# Side-chain recognition between a minibinder and a Streptomyces STAS domain

The target is a STAS domain-containing protein from Streptomyces, and the sequence used here may represent just one domain of it.

Target sequence: MENPTNAGTDQVLETNEPRFCVVPRTDRGISILRLSGDLDLTTVPLLMEAVNAAVHAEGRQRIVFDCTGLAFCDSSGLNFFLQLHKDADRTDGFVLAHVGTSFQGLLDLTGADQALTVTPDVDAALARLGPETI

The starting binder is a helical miniprotein of 74 residues: SLKRIRALFERVKKVAEDSGSPKAWKELQQNIEIVEKLFEKIEKEEDEEEVKELAEFLERFIISLFKKILAEAQ

This is the structural model for those sequences.
């Protein structure tokens, strides 16, 4: 009976700065996933898990990926977003907010900016996903 | 420096080629064009801060590729 729920252990590990972290919240019925750290082959599963948690039984959820803390994204991370875009049944649309210069450069060089929607900040992303954006 | 990052990429290519692993080779092939385009972008960039940022990104990109290739070659 020791598989705890959870703990949020109060212990500090030597590496209390994880390589990648997703902090979820909801605003106006839209899931906002704040990304921090490095998105690569070893950390993509954490992002996938967070997206799955945000998507409910109806399979329709609008998502903002807040990239303010996203320090690095390689081809594995980019492919995650492209596959999510291709899988039209998984979300009700998503937007990348506050993309840094290097990740924007990767999007431009690969042509992914033609498929993925980028906004300068979370408020703009919420406006883009909301109904009746004027 | 850019020469050091280029030498790292040449080593990554050699490891993938010498591994005999089709999966490692495929991983390299899927990324060669991106890496070369990033080198070209850096070589043409005149803003020193942008050069530094792109070079740091490229090095991390190549290191991430190298880790994948090493895992696939082993």
């Amino acid at each position: 009976m020791e598989n705890p729920t959870n703990a949020g252990t109060d212990q500090v590990l030597e590496t209390n700065e994880p390589r990648f972290c997703v902090v979820p919240r909801t605003d106006r019925g839209i899931s906002i996933l704040r990304l921090s750290g490095d998105l690569d082959l070893t950390t993509v599963p954490l992002l996938m898990e967070a997206v799955n948690a945000a998507v409910h039984a109806e399979g329709r959820q609008r998502i903002v990926f807040d990239c303010t803390g996203l320090a690095f994204c390689d081809s594995s991370g980019l492919n995650f977003f492209l596959q999510l875009h291709k899988d039209a049944d998984r979300t009700d649309g998503f937007v990348l907010a506050h993309v840094g210069t290097s990740f924007q450069g990767l999007l431009d060089l690969t042509g992914a900016d033609q498929a993925l929607t980028v906004t300068p900040d979370v408020d703009a992303a919420l406006a883009r996903l909301g109904p009746e954006t004027i | 420096s850019l020469k050091r990052i280029r030498a790292l990429f040449e080593r990554v290519k050699k490891v993938a080629e010498d591994s005999g692993s089709p999966k490692a080779w495929k991983e390299l092939q899927q990324n060669i064009e991106i890496v070369e385009k990033l080198f070209e972008k850096i070589e043409k960039e005149e803003d020193e801060e942008e050069v530094k940022e792109l070079a740091e990104f490229l090095e991390r990109f190549i290191i991430s590729l190298f880790k994948k290739i090493l895992a696939e070659a082993q």

The site combines loops and helices. The target's loops supply the charged R19, D38 and D74 and the hydrophobic L41 and F72, while its helices present S75, S76, N79, T101, S102, L106, L109 and T110. The binder faces this surface with helices 2 and 3.

All structures and binding outcomes here are computed predictions, and none has been checked by experiment. Each design is made from, and compared with, the best one so far, called the template. Residues belong to the binder unless assigned to the target.

## 1. E48→P

E48→P is predicted to be neutral, and the template is unchanged. Neither glutamate nor proline makes a lasting contact with the target from this position. Proline often disrupts helices, but it may be tolerated here because it lies near the start of helix 3.

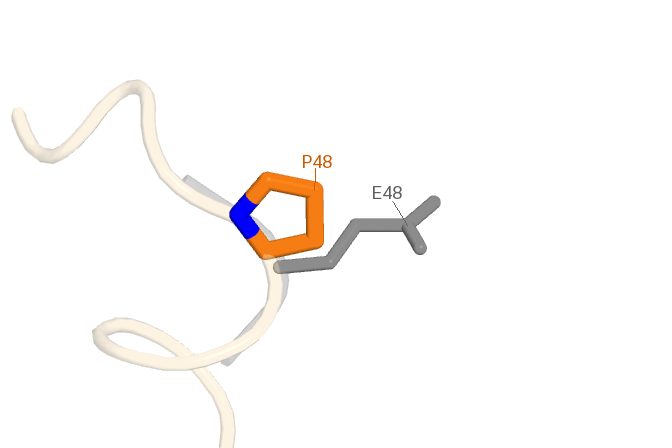
E48→P, with no target residue near enough to draw; close-ups show old side chains in gray, new ones in orange and target residues in blue. In every panel, a dashed line is a polar contact in that particular model; the discussion ignores those that don't recur across predictions.

## 2. E50→I/F57→N/R60→M/F61→M

With E50→I/F57→N/R60→M/F61→M, predicted binding is far weaker, and the design is dropped. In the template's helix 3, F57 rests against target F72, S102 and L106, and F61 against target D74, S75 and L106. R60 forms a salt bridge with target D38, while E50 only grazes target T101. The variant cannot be placed reliably. Losing two aromatic rings and an ion pair is a plausible cause, though their shares cannot be separated.

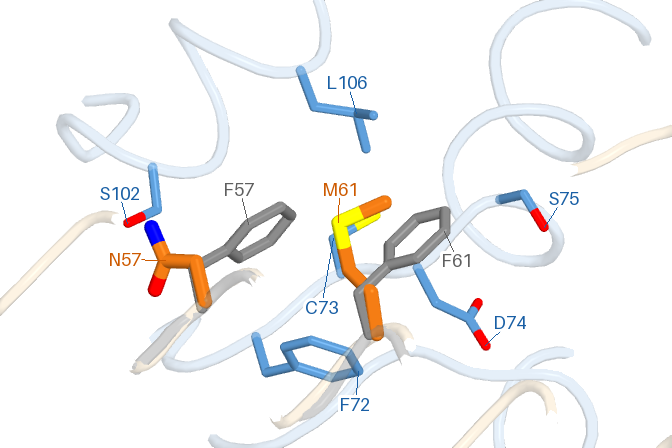
F57→N/F61→M, overlaid on the template's pose, with target F72, D74, S75, S102 and L106.

## 3. E27→F/I69→V

The pair E27→F/I69→V underperforms in silico and is not kept. Neither E27 in helix 2 nor I69 in helix 3 engages the target steadily in the template, and the variant's binding mode is uncertain. The contacts do not explain the loss.

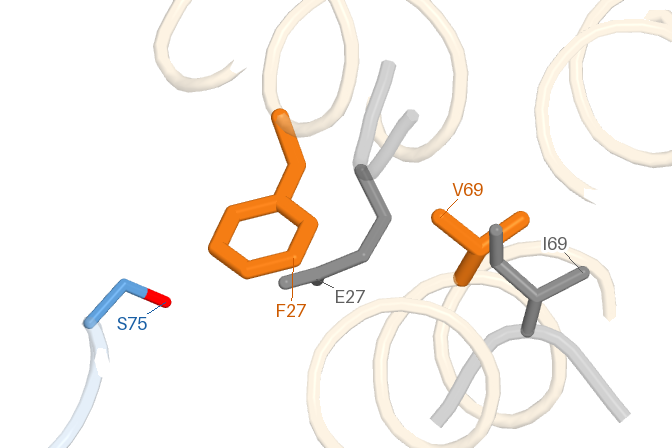
E27→F/I69→V, shown with target S75.

## 4. F57→I/F61→Y

F57→I/F61→Y is predicted to be strongly deleterious, so the template stands. No dependable pose emerges, which shows that changing the two phenylalanines is enough to unsettle the modelled complex. Isoleucine may be too short to span target F72 and L106, and tyrosine adds a hydroxyl that may not fit beside target D74 and S75. Either or both could be responsible.

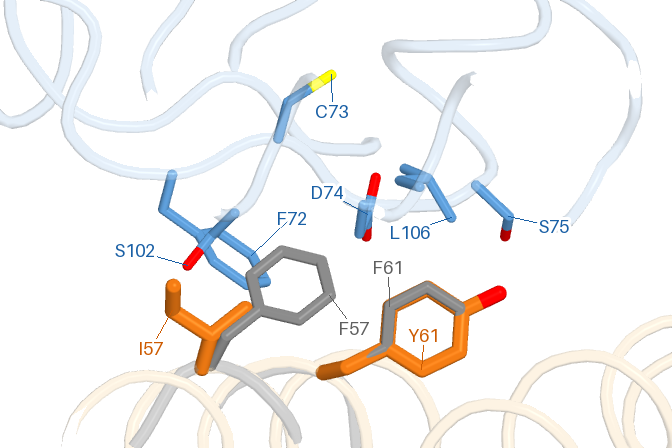
F57→I/F61→Y, superimposed on the template's pose, with target F72, D74, S75, S102 and L106.

## 5. E53→Q/F61→M

Predicted affinity is lower with E53→Q/F61→M, and the pair is set aside. In the template, E53 of helix 3 only brushes target T101 and S102, whereas F61 is well seated. Exchanging its flat ring for a flexible methionine is the likelier cause, but the variant's placement is uncertain and neither substitution is isolated.

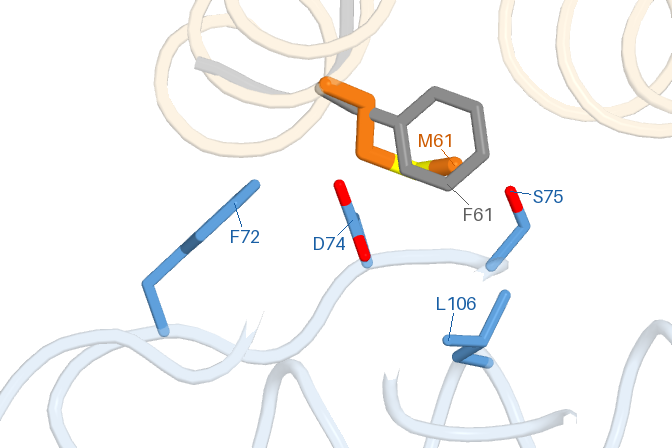
F61→M beside target F72, D74, S75 and L106.

## 6. K26→A

K26→A leaves predicted binding essentially unchanged, and the template stays. This helix 2 position has no persistent target contact as lysine or alanine, so its positive charge appears dispensable.

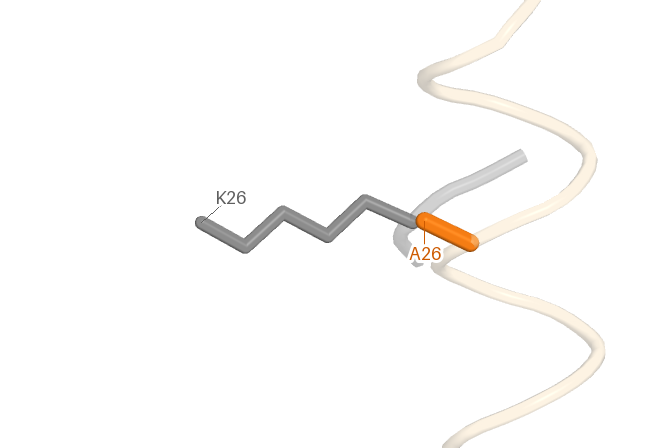
K26→A, with no target residue close enough to be shown.

## 7. K26→A/N31→D/K67→R/Q74→N

The combination K26→A/N31→D/K67→R/Q74→N outperforms the starting binder in silico and becomes the template. In helix 2, D31 keeps the hydrogen bond that asparagine makes to target S75, and I34 gains packing against target L106. Positions 26 and 74 remain out of contact. In helix 3, R67 approaches the like charge of target R19, where lysine has no steady partner.

A carboxylate can be a stronger acceptor for a serine hydroxyl than an amide, which makes D31 a plausible contributor, but the gain belongs to the four together.

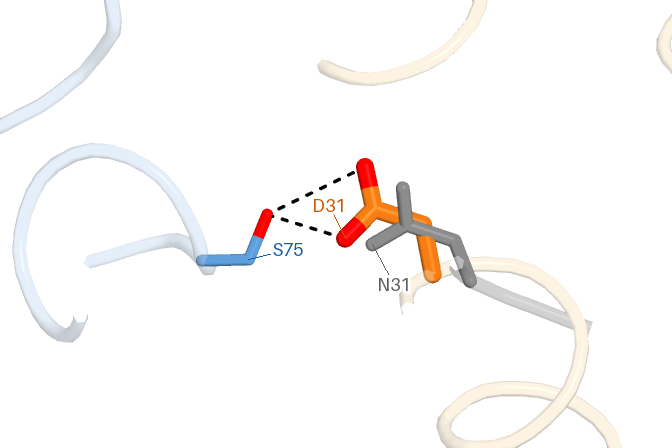
N31→D next to target S75.

## 8. I34→Y/E53→F/F57→L/K68→D

The predicted effect of I34→Y/E53→F/F57→L/K68→D is strongly negative, and the design is discarded. In the template, I34 fits against target L106 and T110, and K68 of helix 3 lies along target L41 and hydrogen-bonds to target S75. Aspartate at 68 could repel target D74, the new rings could crowd the interface, and leucine offers less surface than F57. Without a trustworthy pose, these remain conjectures.

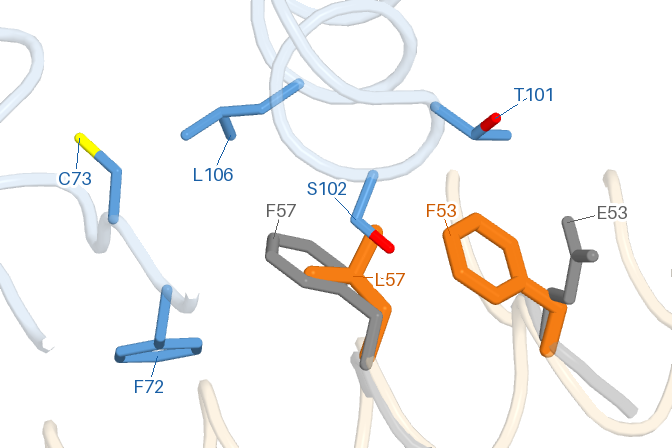
E53→F/F57→L, laid onto the template's pose, with target F72, T101, S102 and L106.

## 9. Q30→L

Q30→L weakens predicted binding, so glutamine stays. From helix 2, Q30 hydrogen-bonds to target N79, whereas leucine makes no stable contact. The hydrocarbon side chain apparently gives up a polar interaction without finding any packing in return.

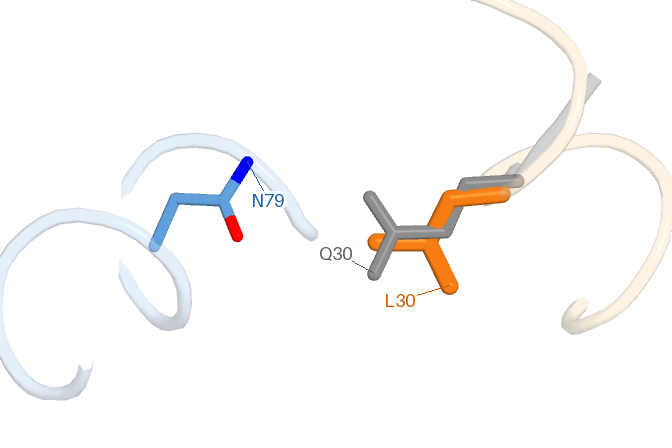
Q30→L near target N79.

## 10. F57→V

F57→V lowers predicted affinity and is not adopted. Valine retains the contact with target S102 but loses target F72 and L106. F61 picks up those two residues while letting go of target S75, against which Q30 now packs. This rearrangement seems unable to make up for the reach of the phenyl ring at 57.

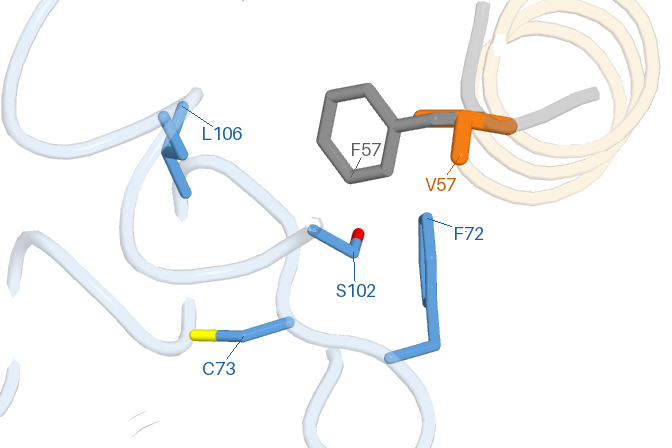
F57→V among target F72, C73, S102 and L106.

## 11. I34→W/F57→Y

I34→W/F57→Y underperforms the template in silico and is left behind. W34 touches target S75, L78, N79 and T110 but lacks isoleucine's contact with target L106. Y57 keeps target F72 and S102 and hydrogen-bonds to the backbone of target C73, yet it too loses target L106, which F61 now meets. New contacts therefore need not help, perhaps because the original hydrophobic fit around that leucine matters more.

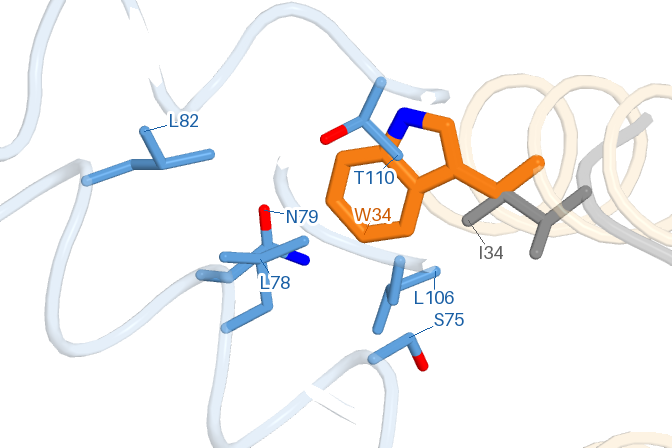
I34→W with target S75, L78, N79, L82, L106 and T110.

## 12. F61→S

Predicted binding is much weaker after F61→S, and phenylalanine is retained. Its ring covers target D74 and S75, while serine merely skims target F72. This single substitution isolates the importance of position 61, where a small polar residue probably leaves a gap in the interface.

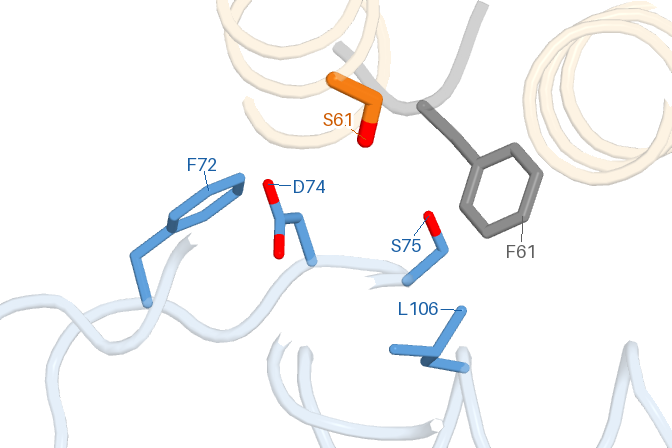
F61→S facing target F72, D74, S75 and L106.

## 13. S64→K

S64→K is predicted to be highly deleterious and is rejected. In helix 3, S64 sits against target F72 and D74 and hydrogen-bonds to the latter. Lysine might seem suited to this acidic neighbourhood, but the variant has no well-defined binding mode. The likely reason is that a long side chain cannot fit where serine does.

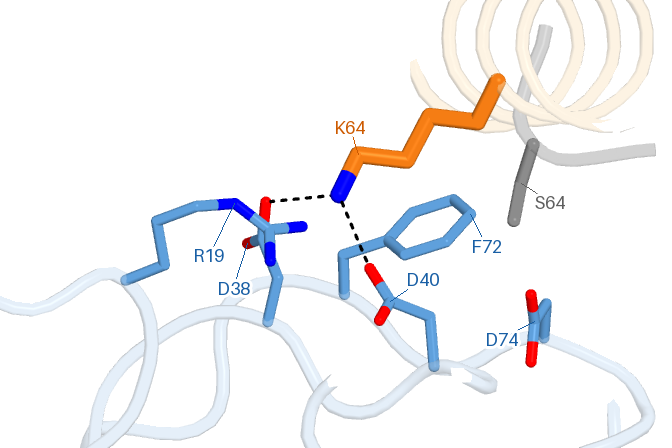
S64→K with target R19, D38, D40, F72 and D74.

## 14. A71→I

Predicted affinity is higher with A71→I, which is carried forward. Alanine, late in helix 3, has no steady target contact, whereas isoleucine just reaches target L41. K68 also recovers a salt bridge to target D74 that is present in the starting complex. The added hydrophobic bulk may help seat this end of the helix.

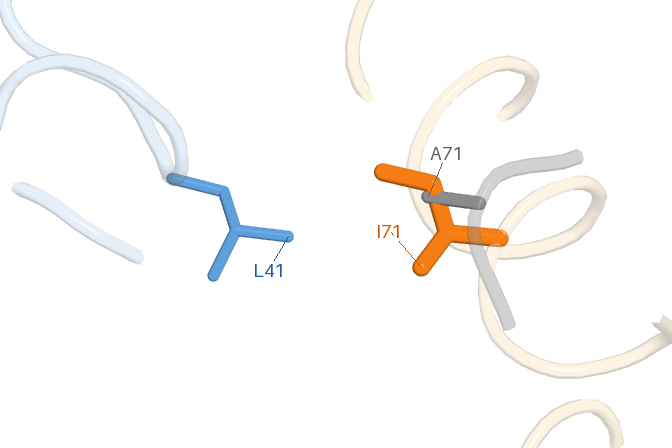
A71→I beside target L41.

## 15. E27→F

On its own, E27→F is predicted to be beneficial, and it joins the template. Glutamate has no regular partner on the target, while phenylalanine lightly touches target L41, possibly extending the hydrophobic cover over it. The same substitution appears in design 3, which casts suspicion on I69→V there, although the two templates also differ.

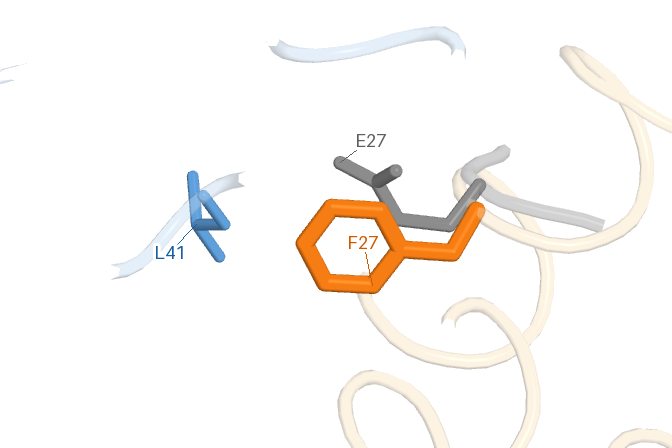
E27→F beside target L41.

## 16. W25→I

W25→I makes no appreciable difference to predicted binding, and tryptophan remains. Neither side chain holds a contact with the target from this part of helix 2, consistent with a position outside the interface.

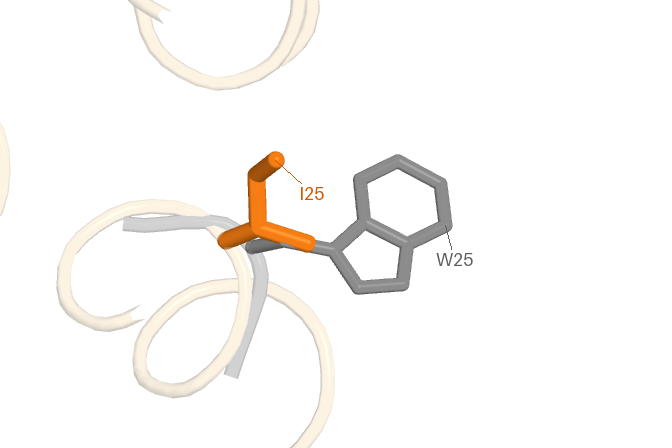
W25→I, with no target residue within drawing range.

## 17. I63→E/E72→A

The predicted effect of I63→E/E72→A is positive, and both substitutions enter the template. Neither helix 3 position has a steady target contact before or after, so the contacts offer no explanation. Helix stability or a shift in surface charge might contribute.

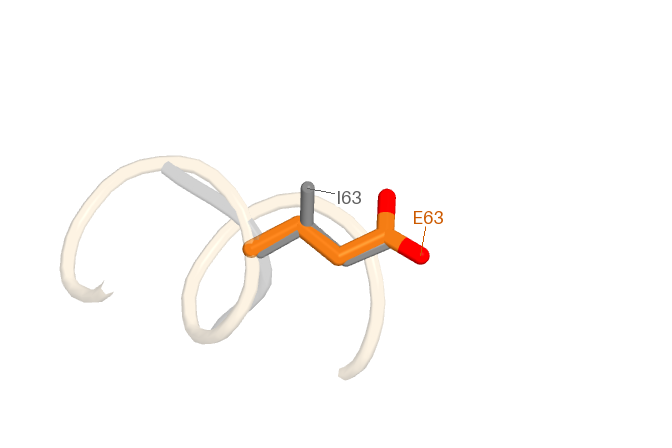
I63→E, with no target residue near enough to appear.

## 18. K68→Q/I71→V

K68→Q/I71→V gives far lower predicted affinity and is not retained. K68 forms a salt bridge with target D74 and hydrogen bonds with target S75 and S76. Glutamine still lies against target L41, but its only polar link is a hydrogen bond to target D74. V71 also loses isoleucine's light touch, here on target T42. The lost lysine network is probably the larger cost, though it is not tested alone.

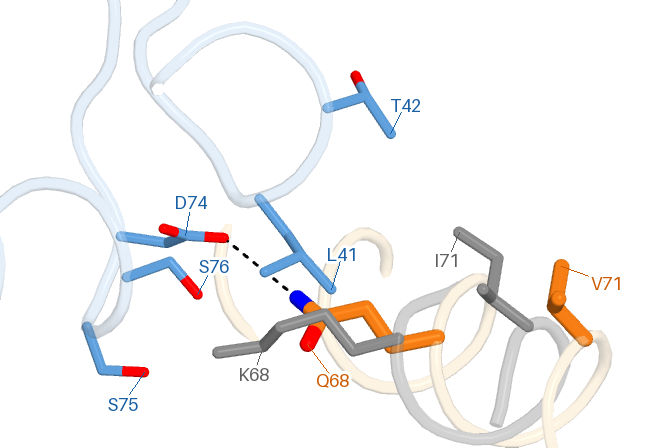
K68→Q/I71→V with target L41, T42, D74, S75 and S76.

## 19. Q30→D/K37→R/F57→L/F61→H

Q30→D/K37→R/F57→L/F61→H underperforms by a wide margin in silico, leaving the template in place. L57 loses target L106, and H61 meets target F72 and D74 in place of D74 and S75. D30 grazes target S75 instead of N79, I34 trades target T110 for S75 and L109, and D31 comes close to the like charge of target D74. R37 preserves the packing on target L109 and adds a hydrogen bond to its backbone. Poorer central packing and charge repulsion plausibly outweigh that addition.

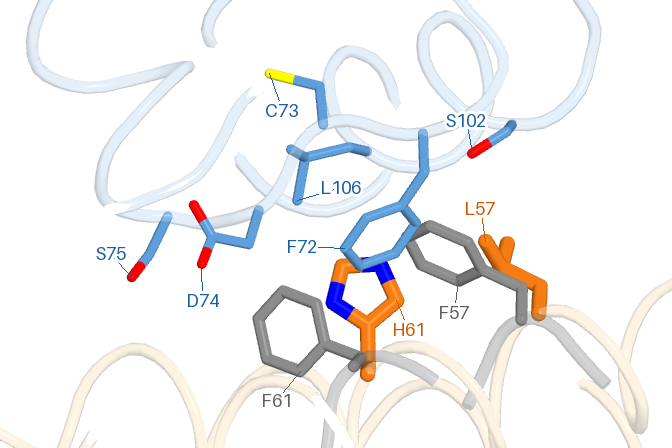
F57→L/F61→H among target F72, D74, S75, S102 and L106.

## What the target asks of a binder

Design 17 is the best overall, with far stronger predicted binding than the starting binder and a confidently modelled interface. It carries K26→A/E27→F/N31→D/I63→E/K67→R/A71→I/E72→A/Q74→N.

Final sequence: SLKRIRALFERVKKVAEDSGSPKAWAFLQQDIEIVEKLFEKIEKEEDEEEVKELAEFLERFIESLFRKILIAAN

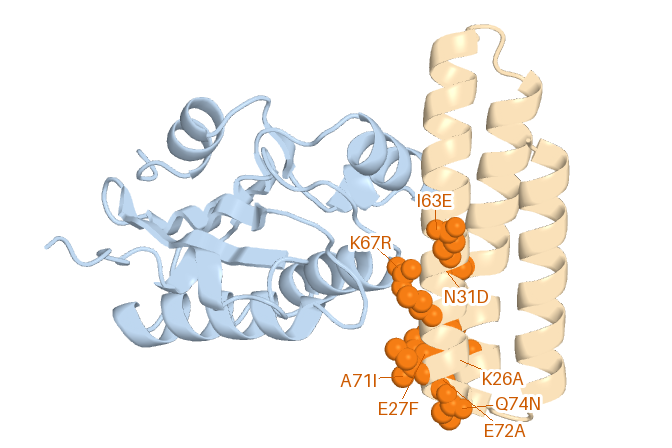
The whole final complex, with the target in pale blue, the binder in pale orange and side chains that differ from the start as orange spheres.

The predictions favor an interface centred on helix 3. Phenylalanine at 57 spans target F72, S102 and L106, and another at 61 covers target D74 and S75. Serine at 64 hydrogen-bonds to target D74 at close range, while lysine at 68 pairs with the same aspartate and bonds to target S75 and S76. R60 adds a salt bridge to target D38, although its contribution is never isolated.

Around this centre, the predictions favor hydrophobic side chains at 27 and 71, near target L41, and polar ones at 30 and 31: glutamine toward target N79 and a hydrogen-bond acceptor for target S75. I34, K37 and L38 pack against the patch formed by target L106, L109 and T110.

They disfavor replacing either central phenylalanine, since every design that does so fares worse, including those with tyrosine. A long side chain at 64, leucine at 30 and, probably, loss of the positive charge at 68 are also best avoided.